# Nanobody contacts on an IclR family regulator domain

The site on this IclR family transcriptional regulator domain-containing protein, from an unclassified Rhodococcus, poses two chemical problems at once. Its helices present mostly aliphatic side chains, which call for a close nonpolar fit, while a neighboring strand presents backbone groups that need precisely aligned hydrogen-bond partners. All structures and binding effects described here are predicted by computation, and none is measured at the bench.

Target sequence: MLQAGDRHPLGIGAAGLALLAAVPRNVAASLIAANEAEIRRRYPQITRAYLLDKYDETRQNGFALNQGMVVQDSWGIAVVVPDAMGEPTLSLSIAAVASRMTPERQPRLVSILREEARRINNQIKA

Starting nanobody (VHH): QVQLVESGGGLVQTGGSLRLSCAASGRTSGKYIVGWFRQAPGKEREFVSSISLSGGNTFYANSVKGRFTISRDNAKNTVYLQMNSLKAEDTAVYYCAAYRIPSESPAVGRLKLYWGQGTQVTVSS

Predicted starting complex, target first:
Amino acid sequence: MLQAGDRHPLGIGAAGLALLAAVPRNVAASLIAANEAEIRRRYPQITRAYLLDKYDETRQNGFALNQGMVVQDSWGIAVVVPDAMGEPTLSLSIAAVASRMTPERQPRLVSILREEARRINNQIKA
Amino acid sequence: QVQLVESGGGLVQTGGSLRLSCAASGRTSGKYIVGWFRQAPGKEREFVSSISLSGGNTFYANSVKGRFTISRDNAKNTVYLQMNSLKAEDTAVYYCAAYRIPSESPAVGRLKLYWGQGTQVTVSS
Repeated sequence: MLQAGDRHPLGIGAAGLALLAAVPRNVAASLIAANEAEIRRRYPQITRAYLLDKYDETRQNGFALNQGMVVQDSWGIAVVVPDAMGEPTLSLSIAAVASRMTPERQPRLVSILREEARRINNQIKA
Repeated sequence: QVQLVESGGGLVQTGGSLRLSCAASGRTSGKYIVGWFRQAPGKEREFVSSISLSGGNTFYANSVKGRFTISRDNAKNTVYLQMNSLKAEDTAVYYCAAYRIPSESPAVGRLKLYWGQGTQVTVSS
């Protein structure tokens, strides 16, 4: 479920993690560093190393997964929506309880997100 | 809101040096980084180097480490890329980019990206 108004430093939620993973690794490290003070203050257990590990995982998998790091038992899954020029400026996510976000269901959720991303891109091009 | 102007490109021989400048104008408050990217003909744009607003965090692509140095002058709101020991493989259009993001990442995330127009660097044998 998408929820407007939830605000985190880049990379903390699935939507932001998807965006982070869509830029080169050194740029991602710079973005993490730029937000480090806020991350340390609000999410003291989330380290730079953790975020870079999630970056690598996200690039390998082709989608971002947040396994309850923001809200316990609330998982997020997200993909990037490239703009008309191919830049990773927007991401889409689904939030659900962990029991609805199993490894067996993740490919279907990714497919749904990618289908919606194609619809958004088609509307921008129209 | 941010405009970026690159300068300092040109023709140089292998082993030579150039210094690129990226001058930013407009509203620069808030968090962002400045990065250098390059694009050779027929190739994808690739990351070269980046520096945080404070100047304390610098990053380099492996292909340029030890040869290129990124720095900033806060008084001039300008980022520099010092390119030494240039190789033919460094020939490209060099773009300055600024990544301005909010500190928030909602369920629908956004990343603001600004590009300059580019400056040509040509390294000849």

Numbering is sequential along each chain, with no antibody scheme. Target residues are labeled as such, and all others belong to the binder. Each round edits the parent, meaning the best design so far.

## The helical face and the CDR3 loop

Round 1 tries Ile33Trp+Phe59Val, and the modelled interface deteriorates. In the parent, Ile33 of CDR1 rests against target Leu31, and Phe59 of CDR2 covers target Ala29 and Ser30. The variant cannot be placed reliably. The bulky indole may crowd the helix, or valine may leave uncovered a surface that the phenyl ring reaches.

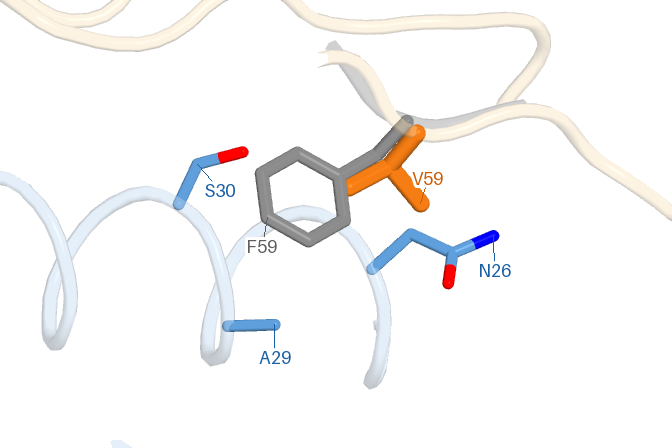
Phe59Val, with the variant laid onto the parent's pose, showing the old side chain in gray, the new one in orange and target Asn26, Ala29 and Ser30 in blue. The close-ups each come from a single predicted structure, whose polar contacts are dashed; the text counts only contacts that most of the models share.

In round 2, Pro106Phe in CDR3 is expected to hurt. Pro106 only grazes target Ala15, and the variant has no dependable pose. With so little direct contact to lose, the cost in this parent may come from releasing proline's restraint on the loop or from having to house a large ring.

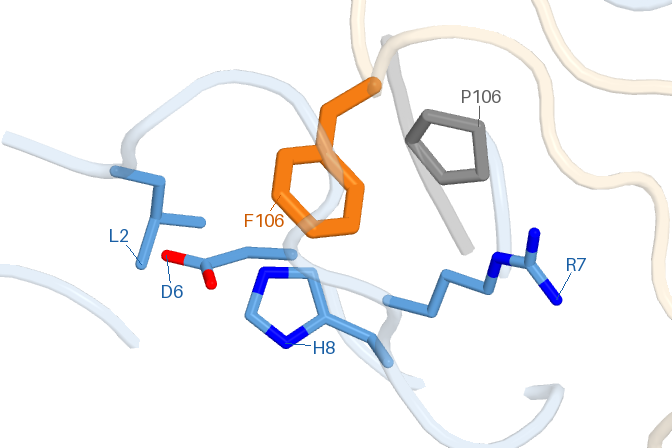
Pro106Phe with target Leu2, Asp6, Arg7 and His8.

Round 3 makes Ser52Val+Asn57Ala in CDR2, and the design is predicted to bind far better. Ser52 has no steady partner, whereas Val52 lies against target Ala34. Ala57 gives up the contact between Asn57 and target Ala33, and in CDR1, Lys31 gains a hydrogen bond to the backbone of target Ala34. Matching valine with an alanine methyl group is a plausible source of the gain, although neither edit is tested alone. Both carry forward in the new parent.

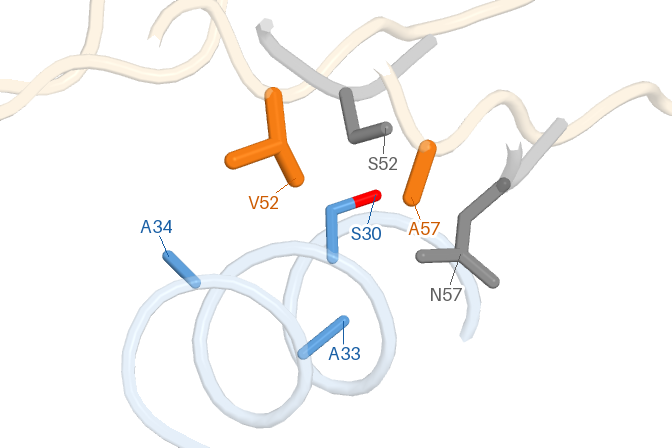
Ser52Val+Asn57Ala beside target Ser30, Ala33 and Ala34.

## The strand and the surface beside it

Ala107Tyr, the CDR3 edit of round 4, leaves predicted binding about the same. Either residue pairs its backbone with that of target Ser93, and tyrosine also reaches target Leu2 and Ala95. The added contact brings no clear benefit, suggesting that this position works mainly through its main chain. The parent keeps alanine.

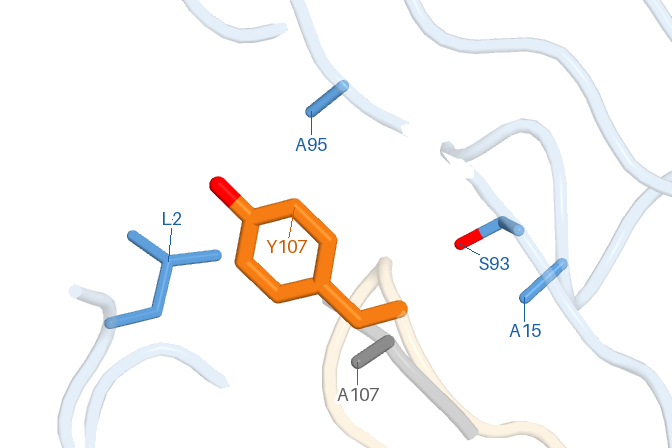
Ala107Tyr among target Leu2, Ala15, Ser93 and Ala95.

With Lys31Ile+Leu111Phe in round 5, the modelled interface deteriorates sharply. The parent's Lys31 hydrogen-bonds to target Asn35 and the backbone of target Ala34. In CDR3, Leu111 touches target Leu19 and pairs with the backbone of target Thr89. No trustworthy pose emerges for the variant. Isoleucine cannot make lysine's side-chain hydrogen bonds, and a rigid ring may fit poorly at 111, so either edit could be responsible.

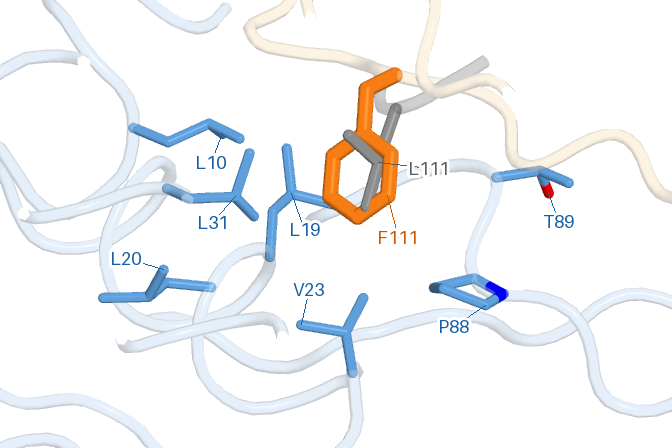
Leu111Phe with nearby target residues, including Leu19, Val23 and Thr89.

Round 6 combines Ser103Ile+Ser105Ala+Leu111Met in CDR3, with little predicted effect. Ile103 still touches target Arg7 but lacks the parent's backbone hydrogen bond to it, and Ala105, like serine, only brushes target Ala15. Met111 preserves the contacts with target Leu19 and Thr89, while Tyr99 gains target Val23. Flexible, nonpolar methionine seems a fair substitute for leucine, but the parent stays.

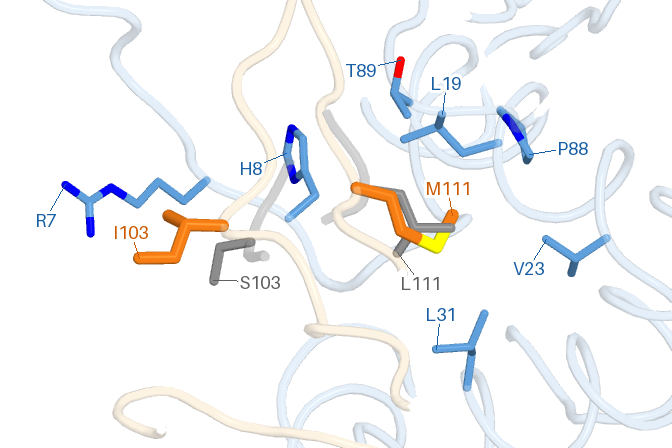
Ser103Ile+Leu111Met with target residues including Arg7, Leu19 and Thr89.

The round 7 variant, Leu111Val+Leu113Arg, is predicted to bind worse. Val111 keeps its backbone bond to target Thr89 but trades target Leu19 for target Ala22 and Val23. Arg113 adds a salt bridge to target Glu87, which leucine merely touches. Contacts shift elsewhere too: Ile33 and Tyr99 find new partners, while Lys31 loses its bond to target Ala34 and framework Phe37 leaves target Val27. The rearrangement may cost more than the charge pair returns.

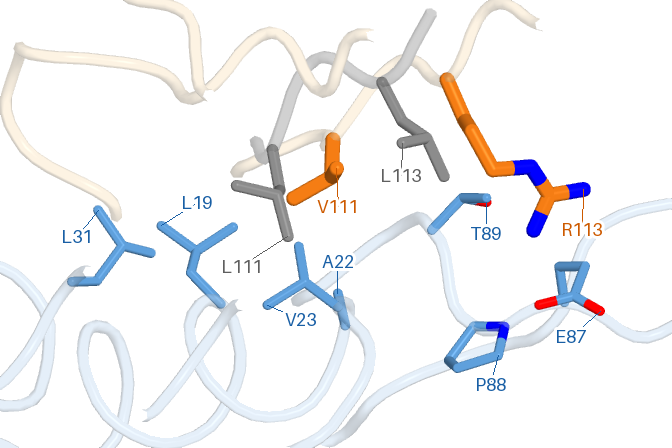
Leu111Val+Leu113Arg with target residues including Leu19, Ala22, Val23 and Glu87.

Round 8 introduces Lys31Val+Gly109Phe+Arg110Trp, which is expected to hurt badly. In the parent, Gly109 pairs with the backbone of target Ser91, and Arg110 lightly touches target Leu19, Thr89 and Leu90. The variant's position on the target is uncertain. Two large rings could disturb the pairing of CDR3 with the strand, and valine removes the hydrogen-bonding amine of Lys31.

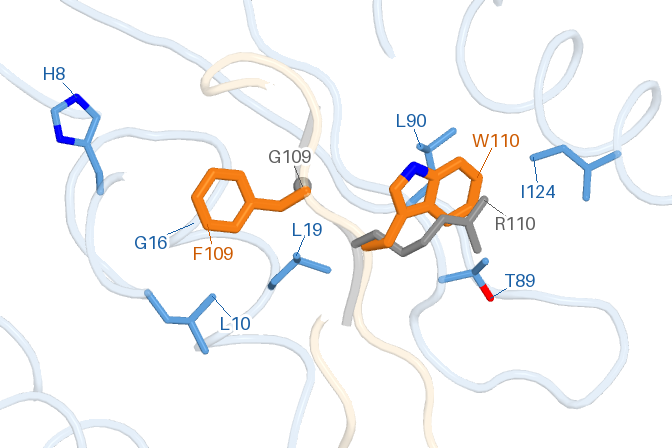
Gly109Phe+Arg110Trp with target residues including His8, Leu19, Thr89 and Leu90.

## The region around target His8 and Ala34

Val52Ile+Glu104Arg+Leu111Ser, in round 9, is predicted to bind far worse. The parent's Glu104, in CDR3, pairs with the backbone of target His8 and lies against target Leu10 and Gly16. Val52 and Leu111 cover target Ala34 and Leu19, respectively. Without a reliable pose for the variant, the added bulk at 52, the reversed charge at 104 and the lost nonpolar surface at 111 all remain possible causes.

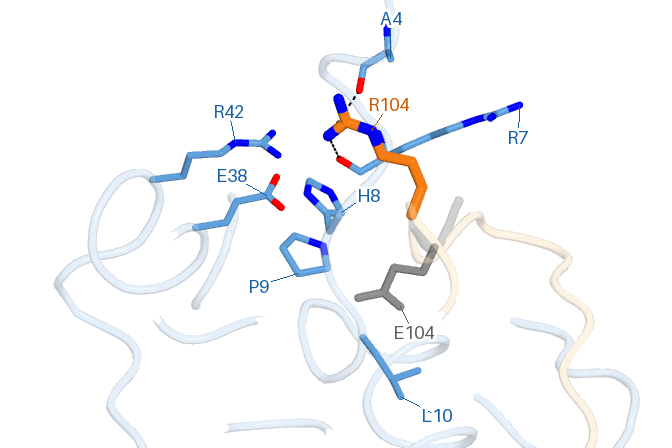
Glu104Arg with target residues including Arg7, His8, Leu10 and Arg42.

Round 10 tests Lys31Arg+Tyr99Leu, and the modelled interface deteriorates. Arg31 reproduces lysine's hydrogen bonds to target Ala34 and Asn35. In CDR3, Leu99 meets target Leu31 where tyrosine meets target Val27, and Leu113 loses target Glu87. Because the bonds at 31 survive, removing the aromatic ring is the likelier cause, though the pair does not isolate it.

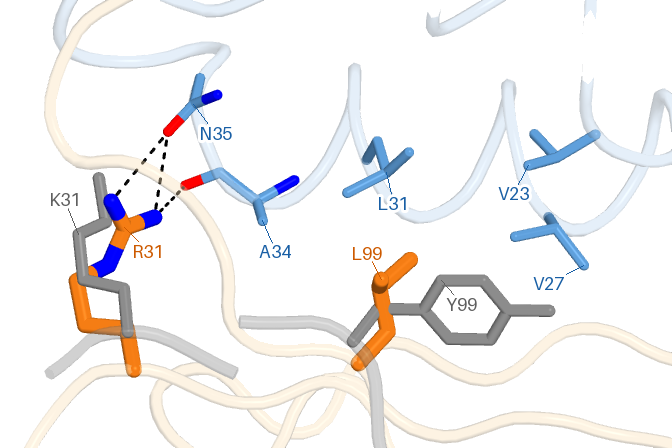
Lys31Arg+Tyr99Leu with target Val23, Val27, Leu31, Ala34 and Asn35.

In round 11, Val52Leu+Glu104Val is expected to hurt. Leu52 still contacts target Ala34, and Val104 retains the backbone pairing with target His8 and the contact with target Leu10. Tyr99 gains target Val23, but Lys31 loses its bond to target Ala34, Phe37 loses target Val27 and Phe59 loses target Ala33. One reading is that the longer leucine nudges the binder away from the helix, though the edit at 104 may also contribute.

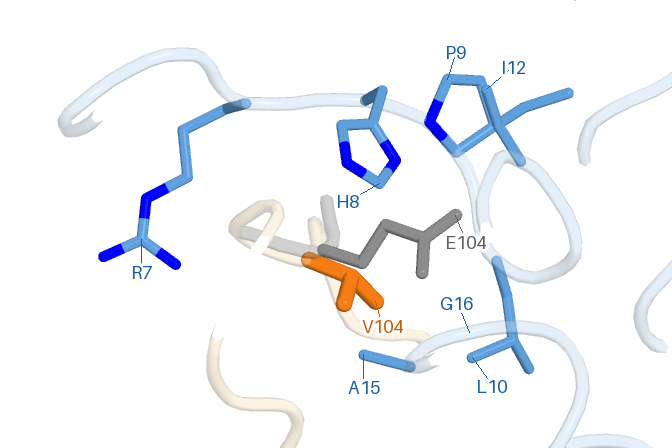
Glu104Val with target residues including His8, Leu10 and Gly16.

## CDR1 and CDR3 across helix and strand

Round 12 brings Ile33Ser+Gly109Arg+Arg110Lys, and predicted binding is essentially unchanged. Ser33 gives up most of isoleucine's contact with target Ser30 and Leu31. Arg109 keeps the pairing with target Ser91, touches target Ala15 and hydrogen-bonds to the backbone of target His8, while Lys110 settles against target Leu90. Among other shifts, Lys31 trades its bond to target Ala34 for a salt bridge with target Glu38, and Leu111 leaves target Leu19. Gains and losses appear to cancel, and the parent is retained.

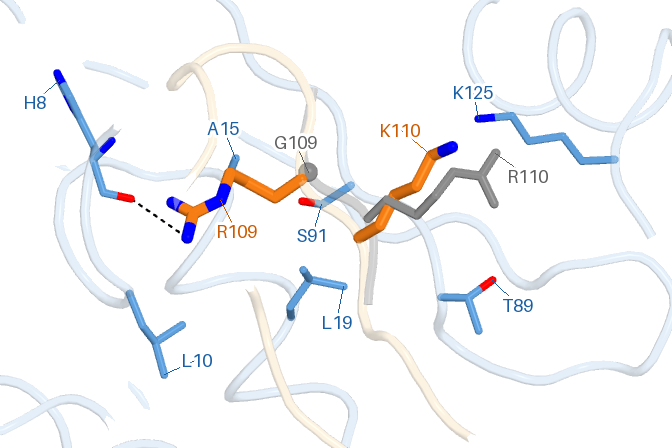
Gly109Arg+Arg110Lys with target residues including His8, Ala15 and Ser91.

Under Tyr99Arg+Ser105Tyr+Gly109Ala in round 13, the modelled interface deteriorates severely. In the parent, Tyr99 covers target Val27, Ser105 skims target Ala15 and Gly109 bonds to target Ser91. The variant has no well-defined pose. A charge beside nonpolar target Val27 or a large ring at 105 could be at fault. Size alone at 109 is a weak explanation, since round 12 accommodates arginine there.

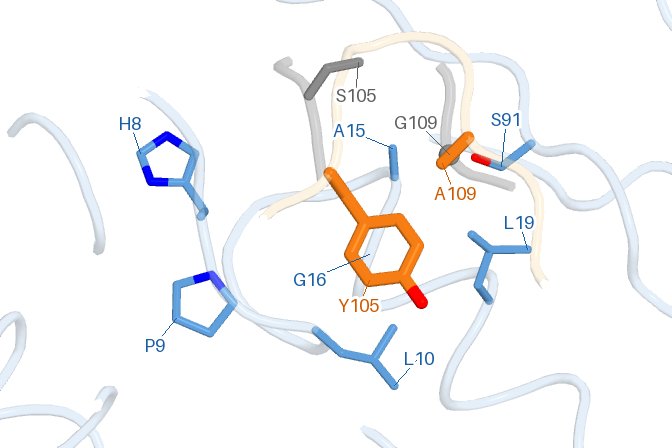
Ser105Tyr+Gly109Ala with target residues including His8, Ala15 and Ser91.

Round 14 makes the single edit Ile33Val, and the modelled interface improves. Valine keeps the contacts with target Ser30 and Leu31, and Val52 now reaches target Ser30 as well. Trimming one carbon while keeping a branched nonpolar side chain may let CDR1 and CDR2 sit more snugly on the helix. This variant becomes the parent.

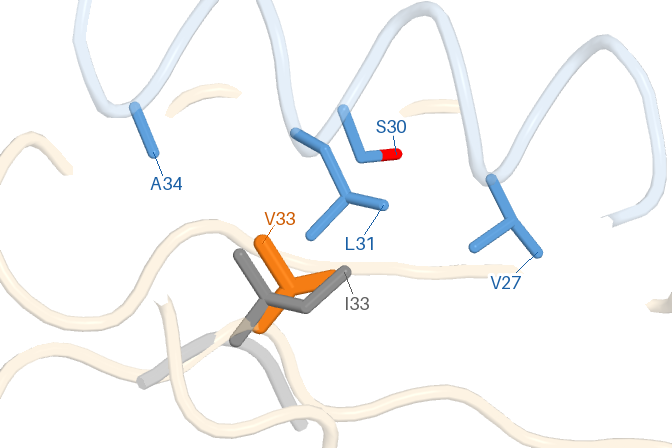
Ile33Val beside target Val27, Ser30, Leu31 and Ala34.

Ser103Asn+Arg110Gly, in round 15, is predicted to bind worse. Asn103 loses serine's contact and backbone hydrogen bond with target Arg7 and only grazes target His8. Position 110 stays marginal. Leu111 moves from target Leu19 to target Leu31, Ile101 loses target Ala34, and Pro102 loses target Leu10. Such scattered changes suggest an altered CDR3 shape, perhaps encouraged by glycine's flexibility.

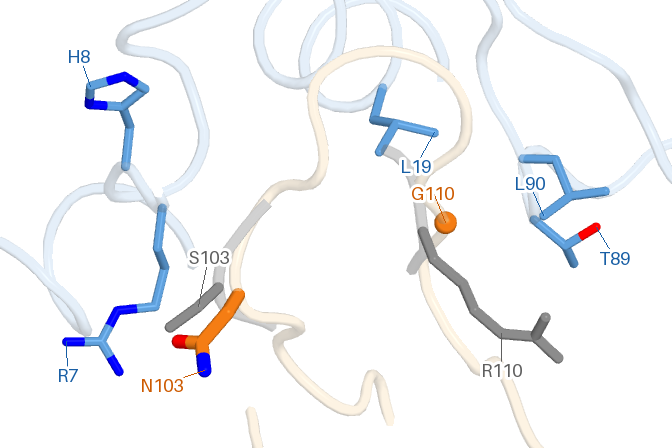
Ser103Asn+Arg110Gly with target Arg7, His8, Leu19, Thr89 and Leu90.

Round 16 applies Ile101Leu+Pro102Ser+Pro106Phe in CDR3, which is expected to help and is carried forward. Where Ile101 touches target Leu31 and Ala34, Leu101 nestles among target Pro9, Leu19, Leu20 and Leu31. The prolines' contacts with target Leu10 and Leu2 disappear, leaving Ser102 just brushing target Pro9 and Phe106 just brushing target Ser93. Tyr99 and Leu111 gain contacts, while Lys31 and Ser103 lose their bonds to target Ala34 and Arg7, respectively. Leucine's fit in the nonpolar cluster may outweigh these losses, but no edit is isolated. Pro106Phe is unfavorable alone in round 2, so it may depend on its surroundings or be a cost that the other edits cover.

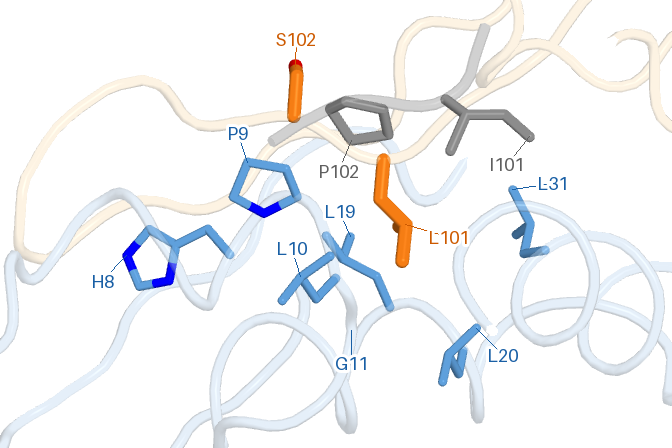
Ile101Leu+Pro102Ser with target residues including Pro9, Leu19, Leu20 and Leu31.

## The whole interface

The best design comes from round 16 and carries Ile33Val+Ser52Val+Asn57Ala+Ile101Leu+Pro102Ser+Pro106Phe. It is predicted to bind far better than the starting nanobody, and its interface is modelled with confidence.

Final sequence: QVQLVESGGGLVQTGGSLRLSCAASGRTSGKYVVGWFRQAPGKEREFVSSIVLSGGATFYANSVKGRFTISRDNAKNTVYLQMNSLKAEDTAVYYCAAYRLSSESFAVGRLKLYWGQGTQVTVSS

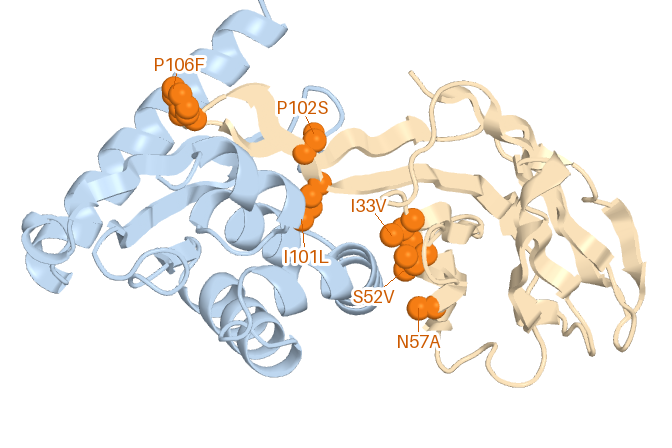
The final complex, with the target in pale blue, the binder in pale orange and side chains that differ from the start as orange spheres.

Along the helix from target Asn26 to Ala34, the predictions favor compact nonpolar side chains supported by aromatic ones. Valine suits position 33 and, in company with Ala57, position 52, while Phe37, Phe47, Phe59 and Tyr99 cover the surrounding surface. At 101, the favored design uses leucine to reach the cluster around target Leu19, Leu20 and Leu31.

Along the strand and its adjoining loop, the predictions favor keeping the backbones of 107, 109 and 111 paired with target Ser93, Ser91 and Thr89. Alanine and glycine suffice at the first two, and leucine or methionine fits at 111. Leu113 lies against target Glu87, which forms a salt bridge with framework Arg45.

The predictions disfavor designs with tryptophan at 33, side chains larger than valine at 52, nonpolar residues at 31, replacements for Tyr99 or Glu104, or phenylalanine, valine or serine at 111. Each of these cautions comes from combined edits and is therefore tentative. Overall, they favor a close aliphatic fit with intact backbone pairing over added bulk or an extra charge pair.